An acidic surface poses a chemical problem for a binder: carboxylates are well solvated, and covering them is costly unless new partners replace the water. The target here, UPF0473 protein BT9727_4118 from Bacillus thuringiensis subsp. konkukian, presents a helix and neighbouring loops rich in glutamate and aspartate, with a few aromatic side chains among them. The binder is an antibody Fv. All structures and binding effects described here are computed predictions, not measurements.

Target sequence: MEENQITIVDEKGNEHLCEIIFTFDAEKFGKKSYVVFSPIGEVDEDGDQIYDAMAYEQNEEEGGTLLPIESEEEWEMVQEMFNTLADEQEAE

Starting design: VH: QVQLQQSGPRLVRPSQTLSLTCAISGDSITASKVAWNWIRQSPSRGLEWLGYTSYGKRWRNDYAVSVKSRITVNPDTSRNQFTLQLNSVTPEDTALYYCARVTLSGVLDYWGQGTLVTVSS VL: QSALTQPASVSGSPGQSITISCTGTSSYIRLSPFVSWYQQHPDKAPKVLLYYNSKRPSGVSSRFSGSKSGNTASLTISGLQAEDQADYHCSSQKIPYKLVFGGGTKLTVL

Predicted starting complex, target first:
Amino acid sequence: MEENQITIVDEKGNEHLCEIIFTFDAEKFGKKSYVVFSPIGEVDEDGDQIYDAMAYEQNEEEGGTLLPIESEEEWEMVQEMFNTLADEQEAE
Amino acid sequence: QVQLQQSGPRLVRPSQTLSLTCAISGDSITASKVAWNWIRQSPSRGLEWLGYTSYGKRWRNDYAVSVKSRITVNPDTSRNQFTLQLNSVTPEDTALYYCARVTLSGVLDYWGQGTLVTVSS
Amino acid sequence: QSALTQPASVSGSPGQSITISCTGTSSYIRLSPFVSWYQQHPDKAPKVLLYYNSKRPSGVSSRFSGSKSGNTASLTISGLQAEDQADYHCSSQKIPYKLVFGGGTKLTVL
């Protein structure tokens, strides 16, 4: 697996190889890390890149078990980070 | 209580620029975790998101693909307001225009009163 | 050509329940936690009814409920009343602040 890639298992048990867009750590909802990712070679029905996010805890060998983001406040934090990183990349 | 007050002309000639202003009270245009949007409504197309301005590390703007070549949304921090400029209008731009605040969760929680703009010769 | 598809109209009698659908892509519906619903009476701006797929703001009746299954989100109005006669709009986003709407549904209470 390449350094910028992660395998995500969907609700039917199918594996999807995804590109990691970014990760970050936060403590507001426990000691969690967050990964925003996009399945490689897949687009939505409009032809746009698909984005999704999950959390994980740093207590296992490979960075922990992936957990769903379930609260509105947690999702808002992920959206804020998405915007912050986009602003930094444009750097003007 | 946040309030949004719209102003601007209600009749615009084809090929000219439509300009509208939205004044904000009860919140700051530089407030975090919100964006300041323009939305229009017509019988044939329903509600149509046009674009926003939002303050973060810098001012961020984005626009609907359908109008991206003709639209600008500008903040004015000294007056706590933002504007819509839509260039090269045609009669298809006739609509009821709203400004609104949107949250990070995509909730349009405060709306202006609406301005019906007619594009006609 | 709305990014989200709603029925153009629905109708019901006082006391009945009705459901309005909103169908879109996986990025807008199945994977997005940010589906919202708006009620709009004639000559008024839309007012939020539901957000975060199914949460009600303070002051919104529990007769309004939301759900989703696959790529379809649903607004259910139970115990229909005359004042429920209005237009209803769904919305979503895949990128912060960049919204799409359904085409709107006119609800008639007979």

H: and L: mark the binder's heavy and light chains, each numbered sequentially, and target residues carry no prefix. The starting design is the first lead.

Does a mutant combining H:lysine 33 to glycine, H:arginine 58 to asparagine and L:proline 96 to valine bind better or worse than the starting design?

Result: Far worse, by prediction. In the lead, H:Lys33 rests against Glu80, H:Arg58 forms a salt bridge with Glu90, and L:Pro96 meets Gln79 and Asn83. The mutant cannot be placed reliably on the target, and no single substitution can be blamed.

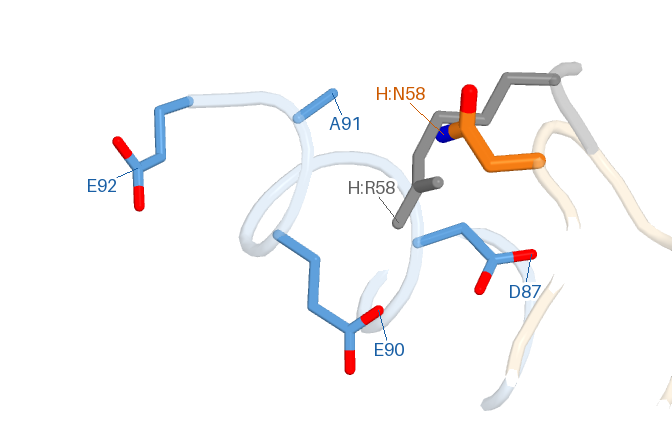
H:arginine 58 to asparagine, with the old side chain gray, the new one orange, and target residues including Asp87 and Glu90 blue. Each close-up shows one of several predicted models, with close polar atoms joined by dashes; a bond that most other predictions lack is treated as absent in the text.

In which direction does L:isoleucine 95 to threonine push binding?

Result: Predicted binding goes up, and this mutant becomes the current lead. In CDR-L3, isoleucine only grazes Phe82, whereas threonine settles against it, which may reflect a better local fit.

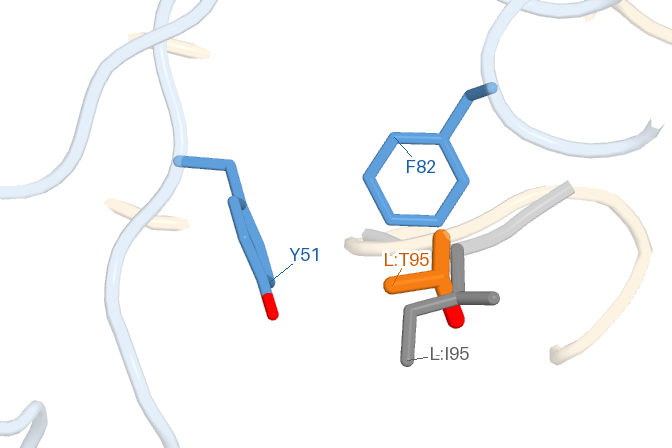
L:isoleucine 95 to threonine beside Tyr51 and Phe82.

Does L:tyrosine 52 to histidine damage binding?

Result: It does; modelled binding suffers badly. This CDR-L2 tyrosine hydrogen-bonds to the backbone of Glu70 and Ser71 and lies against Glu72 and Trp75. The mutant has no dependable pose, perhaps because the shorter histidine cannot span these contacts.

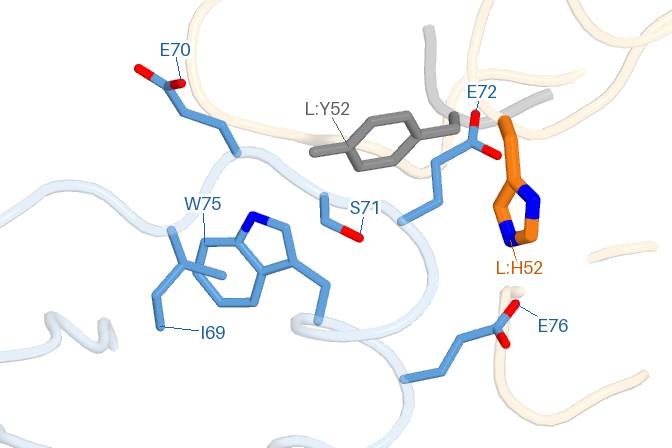
L:tyrosine 52 to histidine with Glu70, Ser71, Glu72 and Trp75.

Would H:arginine 58 to tyrosine harm the interface?

Result: Yes, binding is expected to suffer. In CDR-H2, arginine pairs with Asp87 and Glu90, while tyrosine offers only uncharged contact with Asp87 and Ala91. The neighbouring salt bridges from H:Lys57 to Glu88 and H:Arg60 to Asp87 also disappear, so lost charge pairing is a plausible cause.

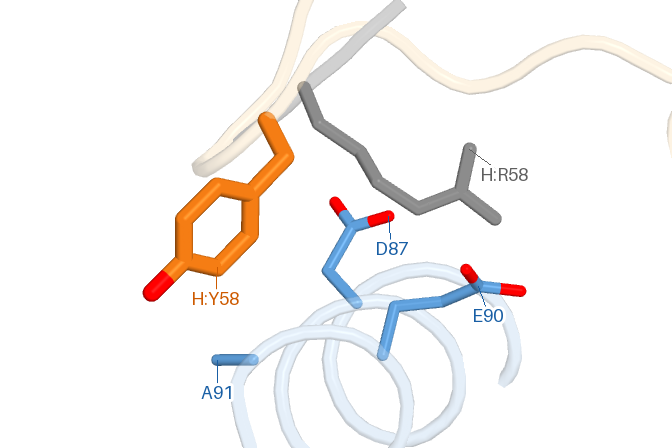
H:arginine 58 to tyrosine near Asp87, Glu90 and Ala91.

What is the net effect of H:valine 107 to isoleucine?

Result: Essentially none is predicted, and the current lead stays. Neither side chain at this CDR-H3 position keeps in contact with the target, and small gains and losses elsewhere appear to cancel.

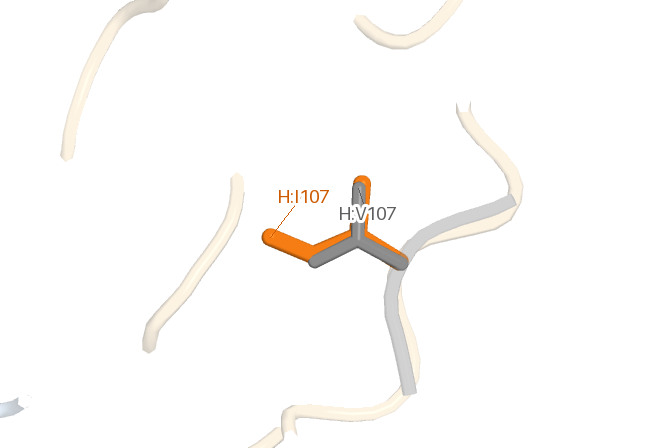
H:valine 107 to isoleucine, with no target residue near enough to draw.

Is binding better or worse with H:serine 105 to histidine?

Result: Worse; computed binding drops steeply. This CDR-H3 serine hydrogen-bonds to Glu72 and Glu76. A bulky ring may not fit where the hydroxyl sits, though the mutant yields no reliable structure to confirm this.

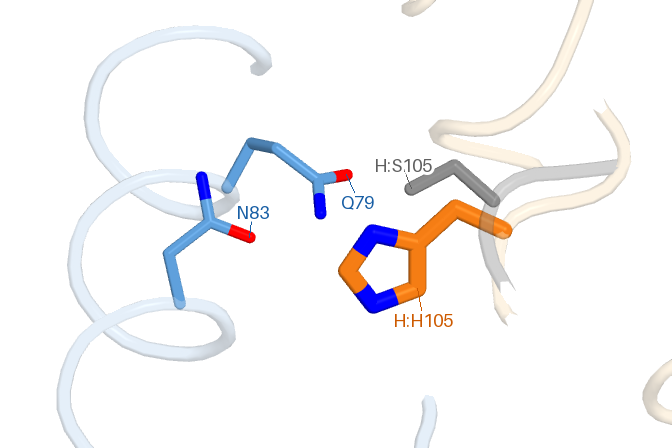
H:serine 105 to histidine near Gln79 and Asn83, with the old binder laid onto the new pose.

Which way does H:arginine 58 to asparagine, on its own, move binding?

Result: Slightly downward, by prediction. The short, neutral amide gives up the salt bridges to Asp87 and Glu90 and merely brushes Asp87. As with tyrosine, removing the charge seems to cost something, but here the neighbouring salt bridges survive, which may explain the milder loss.

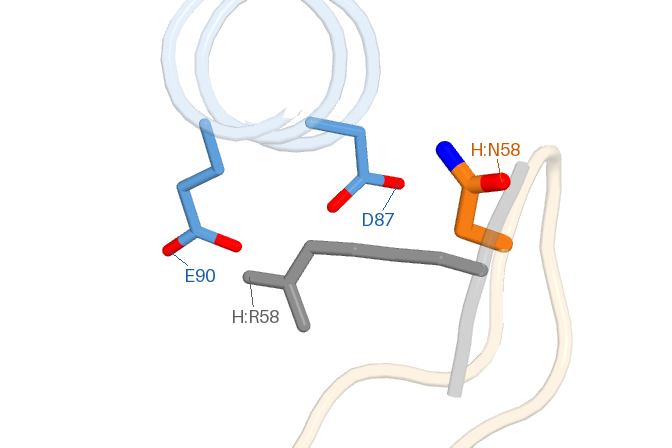
H:arginine 58 to asparagine beside Asp87 and Glu90.

Does H:lysine 33 to glycine, taken alone, impair binding?

Result: It does not; predicted binding is stable, and the current lead is kept. Glycine loses the salt bridge from CDR-H1 to Glu80, which therefore looks dispensable. Exposed ion pairs often gain little over the same charges in water.

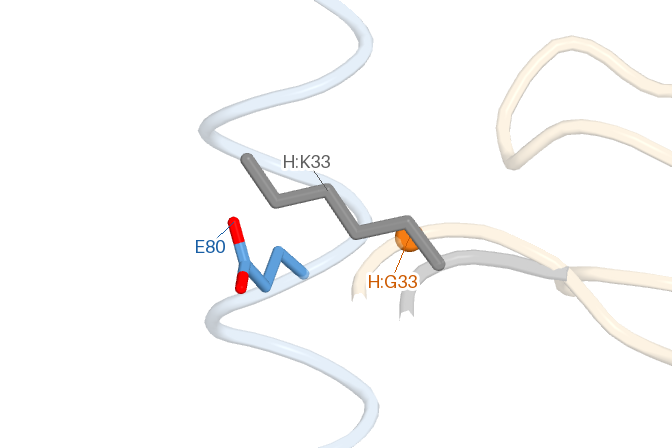
H:lysine 33 to glycine opposite Glu80.

Would H:serine 32 to threonine, H:arginine 58 to lysine and L:proline 96 to valine together damage the interface?

Result: No, they are predicted to benefit binding, and all three enter the current lead. H:Thr32, like the serine, makes no steady contact. H:Lys58 keeps the salt bridge to Glu90 but not to Asp87, and L:Val96 covers Gln79, Phe82 and Asn83 as proline does. These contacts do not explain the gain, and no one substitution can take the credit.

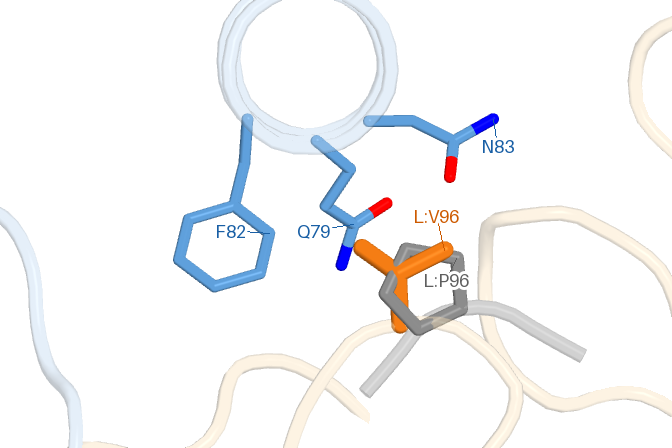
L:proline 96 to valine with Gln79, Phe82 and Asn83.

What is the net effect of L:lysine 55 to asparagine, L:threonine 95 to phenylalanine and L:tyrosine 97 to leucine?

Result: A large net loss in modelled binding. In the current lead, L:Lys55 pairs with Glu72, L:Thr95 leans on Phe82, and L:Tyr97 skims Asn83. No trustworthy bound arrangement emerges for the mutant, and the effects cannot be separated.

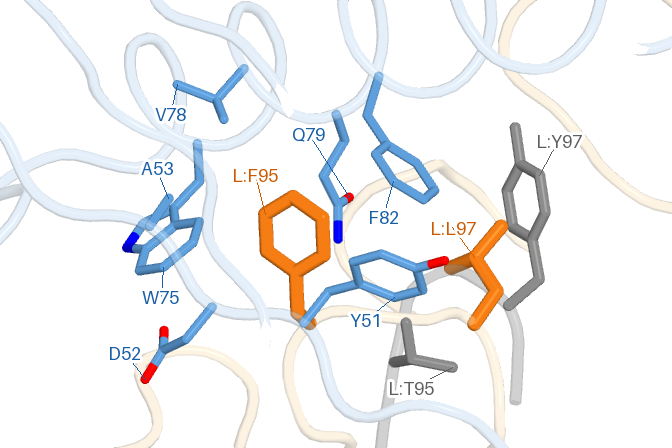
L:threonine 95 to phenylalanine and L:tyrosine 97 to leucine near Tyr51, Trp75 and Phe82, with the old binder laid onto the new pose.

Does a mutant with H:lysine 33 to tyrosine, H:serine 105 to glutamine and L:serine 27 to tyrosine bind better or worse?

Result: Much worse, as computed. Beforehand, H:Lys33 pairs with Glu80, H:Ser105 lightly touches Glu76 and Gln79, and L:Ser27 just reaches Ile50. Enlarging both serines could crowd the interface, but the mutant's placement is too uncertain to tell.

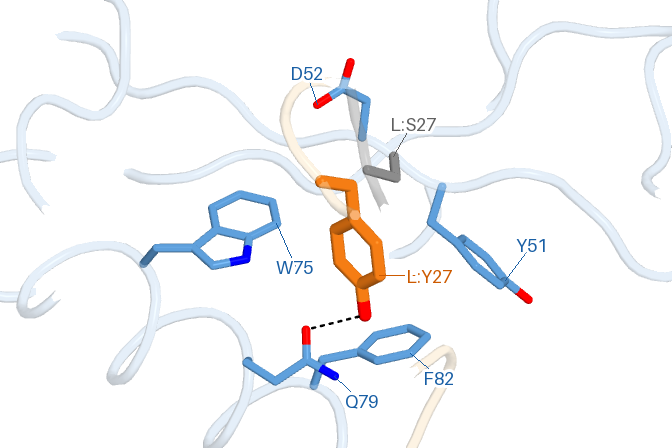
L:serine 27 to tyrosine near Tyr51, Asp52 and Trp75, with the old binder laid onto the new pose.

In which direction do H:lysine 58 to asparagine, L:threonine 95 to isoleucine and L:valine 96 to threonine push binding?

Result: Sharply downward, in the prediction. The set removes the charge facing Glu90, reverses the earlier substitution beside Phe82, and makes L:96, on Gln79, Phe82 and Asn83, more polar. Any of these may contribute, and no convincing pose remains to inspect.

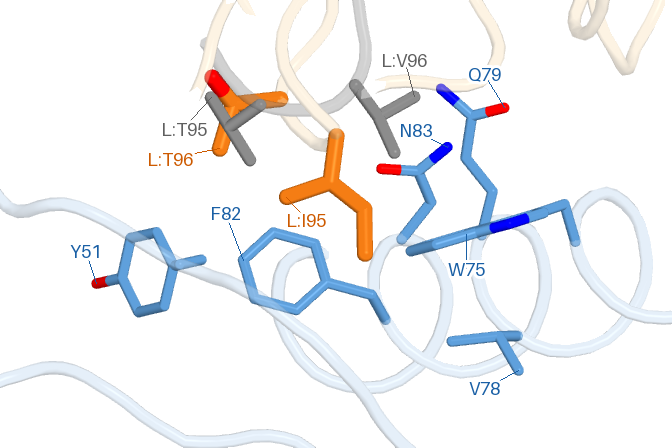
L:threonine 95 to isoleucine and L:valine 96 to threonine with Tyr51, Gln79, Phe82 and Asn83.

Does L:threonine 95 to serine damage binding?

Result: It does; predicted binding suffers. Serine keeps the hydroxyl but lacks the methyl group, and firm contact with Phe82 fades to a light touch on Tyr51 and Phe82. The hydroxyl alone seems insufficient, although lost packing need not be the whole explanation.

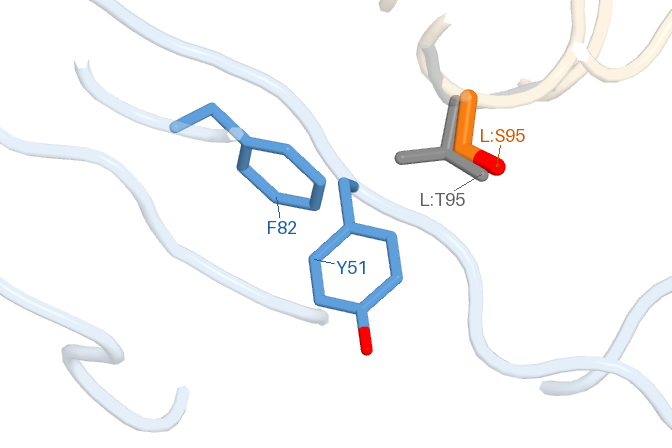
L:threonine 95 to serine beside Tyr51 and Phe82.

Would L:threonine 95 to glycine harm the interface?

Result: No, binding is expected to hold, and threonine stays in the current lead. Glycine has no lasting contact with Phe82 or any other target residue, so packing cannot by itself explain the preferences here. Backbone freedom, or new contacts from H:Lys57 to Thr84 and H:Lys58 to Asp87, may compensate.

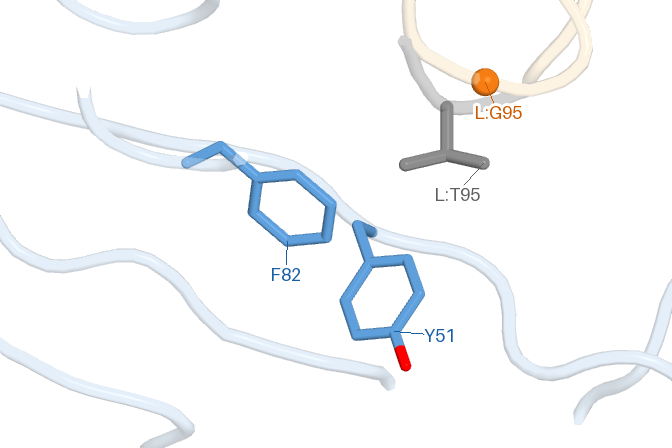
L:threonine 95 to glycine beside Tyr51 and Phe82.

What do H:arginine 60 to aspartate, H:serine 105 to aspartate and L:tyrosine 97 to glutamine do to binding overall?

Result: They bring a large predicted loss. H:Arg60 in the current lead pairs with Asp87 and hydrogen-bonds to Asn83, while H:Ser105 brushes Glu76 and Gln79, and L:Tyr97 brushes Asn83. The mutant finds no reliable pose. Repulsion between the added carboxylates and the acidic helix is a reasonable inference, though no substitution is isolated.

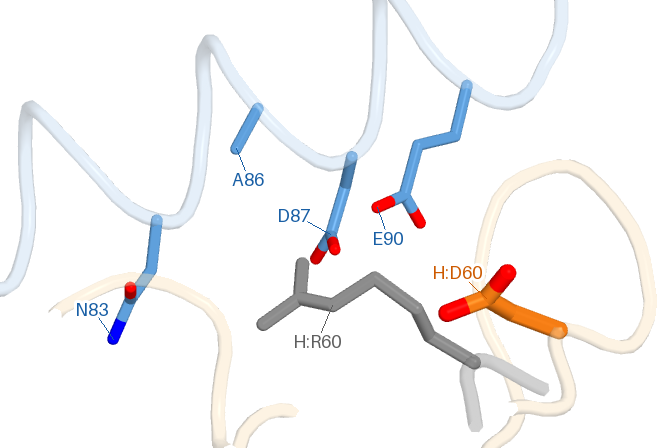
H:arginine 60 to aspartate with Asn83, Ala86, Asp87 and Glu90.

Is L:valine 96 to asparagine better or worse for binding?

Result: Far worse; modelled binding falls. Valine lies against Gln79, Phe82 and Asn83. Asparagine adds hydrogen bonds to Gln79 and Asn83 but leaves Phe82. The new bonds probably fail to repay the cost of stripping water from the amide and losing nonpolar contact.

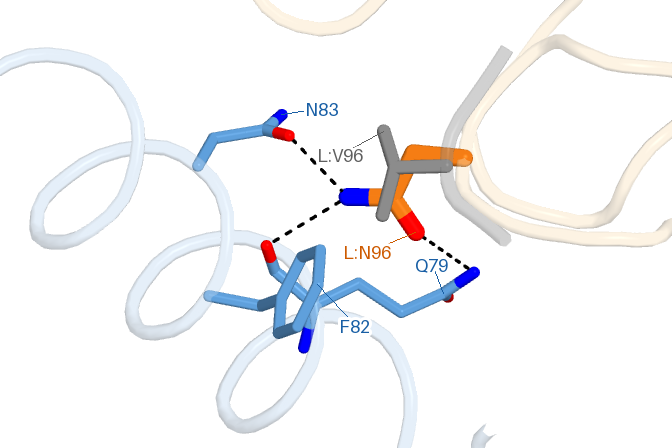
L:valine 96 to asparagine with Gln79, Phe82 and Asn83.

Where does L:lysine 55 to tyrosine push binding?

Result: Nowhere much; computed binding stays put, as does the current lead. The salt bridge from CDR-L2 to Glu72 gives way to a glancing contact, suggesting that this charge is optional or is offset by new heavy-chain contacts.

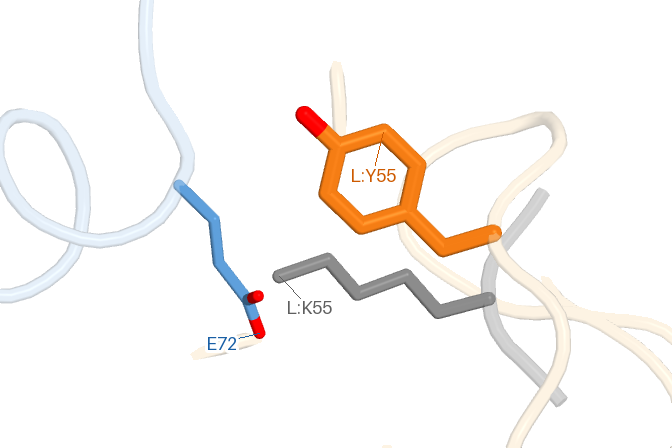
L:lysine 55 to tyrosine opposite Glu72.

Does L:proline 33 to phenylalanine impair binding?

Result: It does not; predicted binding improves, and the mutant becomes the current lead. The CDR-L1 proline rests on Trp75, yet phenylalanine makes no steady target contact. Instead the pose shifts: H:Ser105 closes in on Glu72 and Glu76, and L:Ser27 hydrogen-bonds to Glu42, while H:Arg60 loses its bond to Asn83. The benefit seems indirect, perhaps because replacing proline lets the loop rearrange.

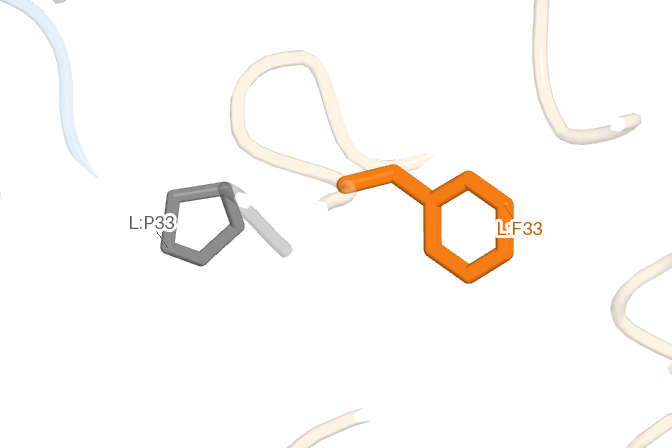
L:proline 33 to phenylalanine, with the old binder laid onto the new pose and no target residue near enough to draw.

This last lead is the best design overall. It carries H:Thr32, H:Lys58, L:Phe33, L:Thr95 and L:Val96, and is predicted to bind far better than the start, with moderate confidence in its modelled interface.

Final design: VH: QVQLQQSGPRLVRPSQTLSLTCAISGDSITATKVAWNWIRQSPSRGLEWLGYTSYGKKWRNDYAVSVKSRITVNPDTSRNQFTLQLNSVTPEDTALYYCARVTLSGVLDYWGQGTLVTVSS VL: QSALTQPASVSGSPGQSITISCTGTSSYIRLSFFVSWYQQHPDKAPKVLLYYNSKRPSGVSSRFSGSKSGNTASLTISGLQAEDQADYHCSSQKTVYKLVFGGGTKLTVL

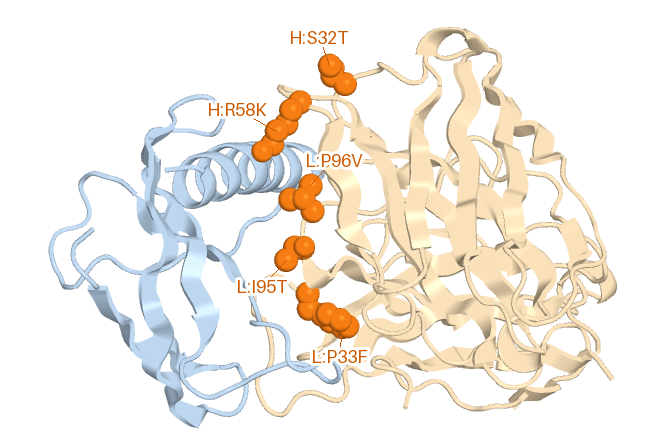
The final complex, with the target pale blue, the binder pale orange, and side chains that differ from the start as orange spheres.

The predictions favor a binder that meets this target's acids with positive charges and hydroxyl groups. In the final model, H:Lys57 pairs with Glu88, H:Arg60 with Asp87, L:Lys68 with Glu11, and L:Lys94 with Asp44, Asp46 and Asp48, though none is tested alone. A positive residue is preferred at H:58, even though it has no steady contact in the final pose, whereas the lysines at H:33 and L:55 appear replaceable.

Along the helix, the predictions favor tyrosine at L:52 against Trp75 and the nearby backbone, a small serine at H:105 by Glu72 and Glu76, and a compact nonpolar residue at L:96 against Phe82. Threonine suits L:95, with glycine about as good. Phenylalanine is preferred to proline at L:33, in a pose that spreads CDR-L1 over the strand around Asp52.

The substitutions to avoid, by prediction, are histidine at L:52 or H:105, asparagine at L:96, serine or isoleucine at L:95, tyrosine at H:58 and, more tentatively, new carboxylates facing the acidic helix.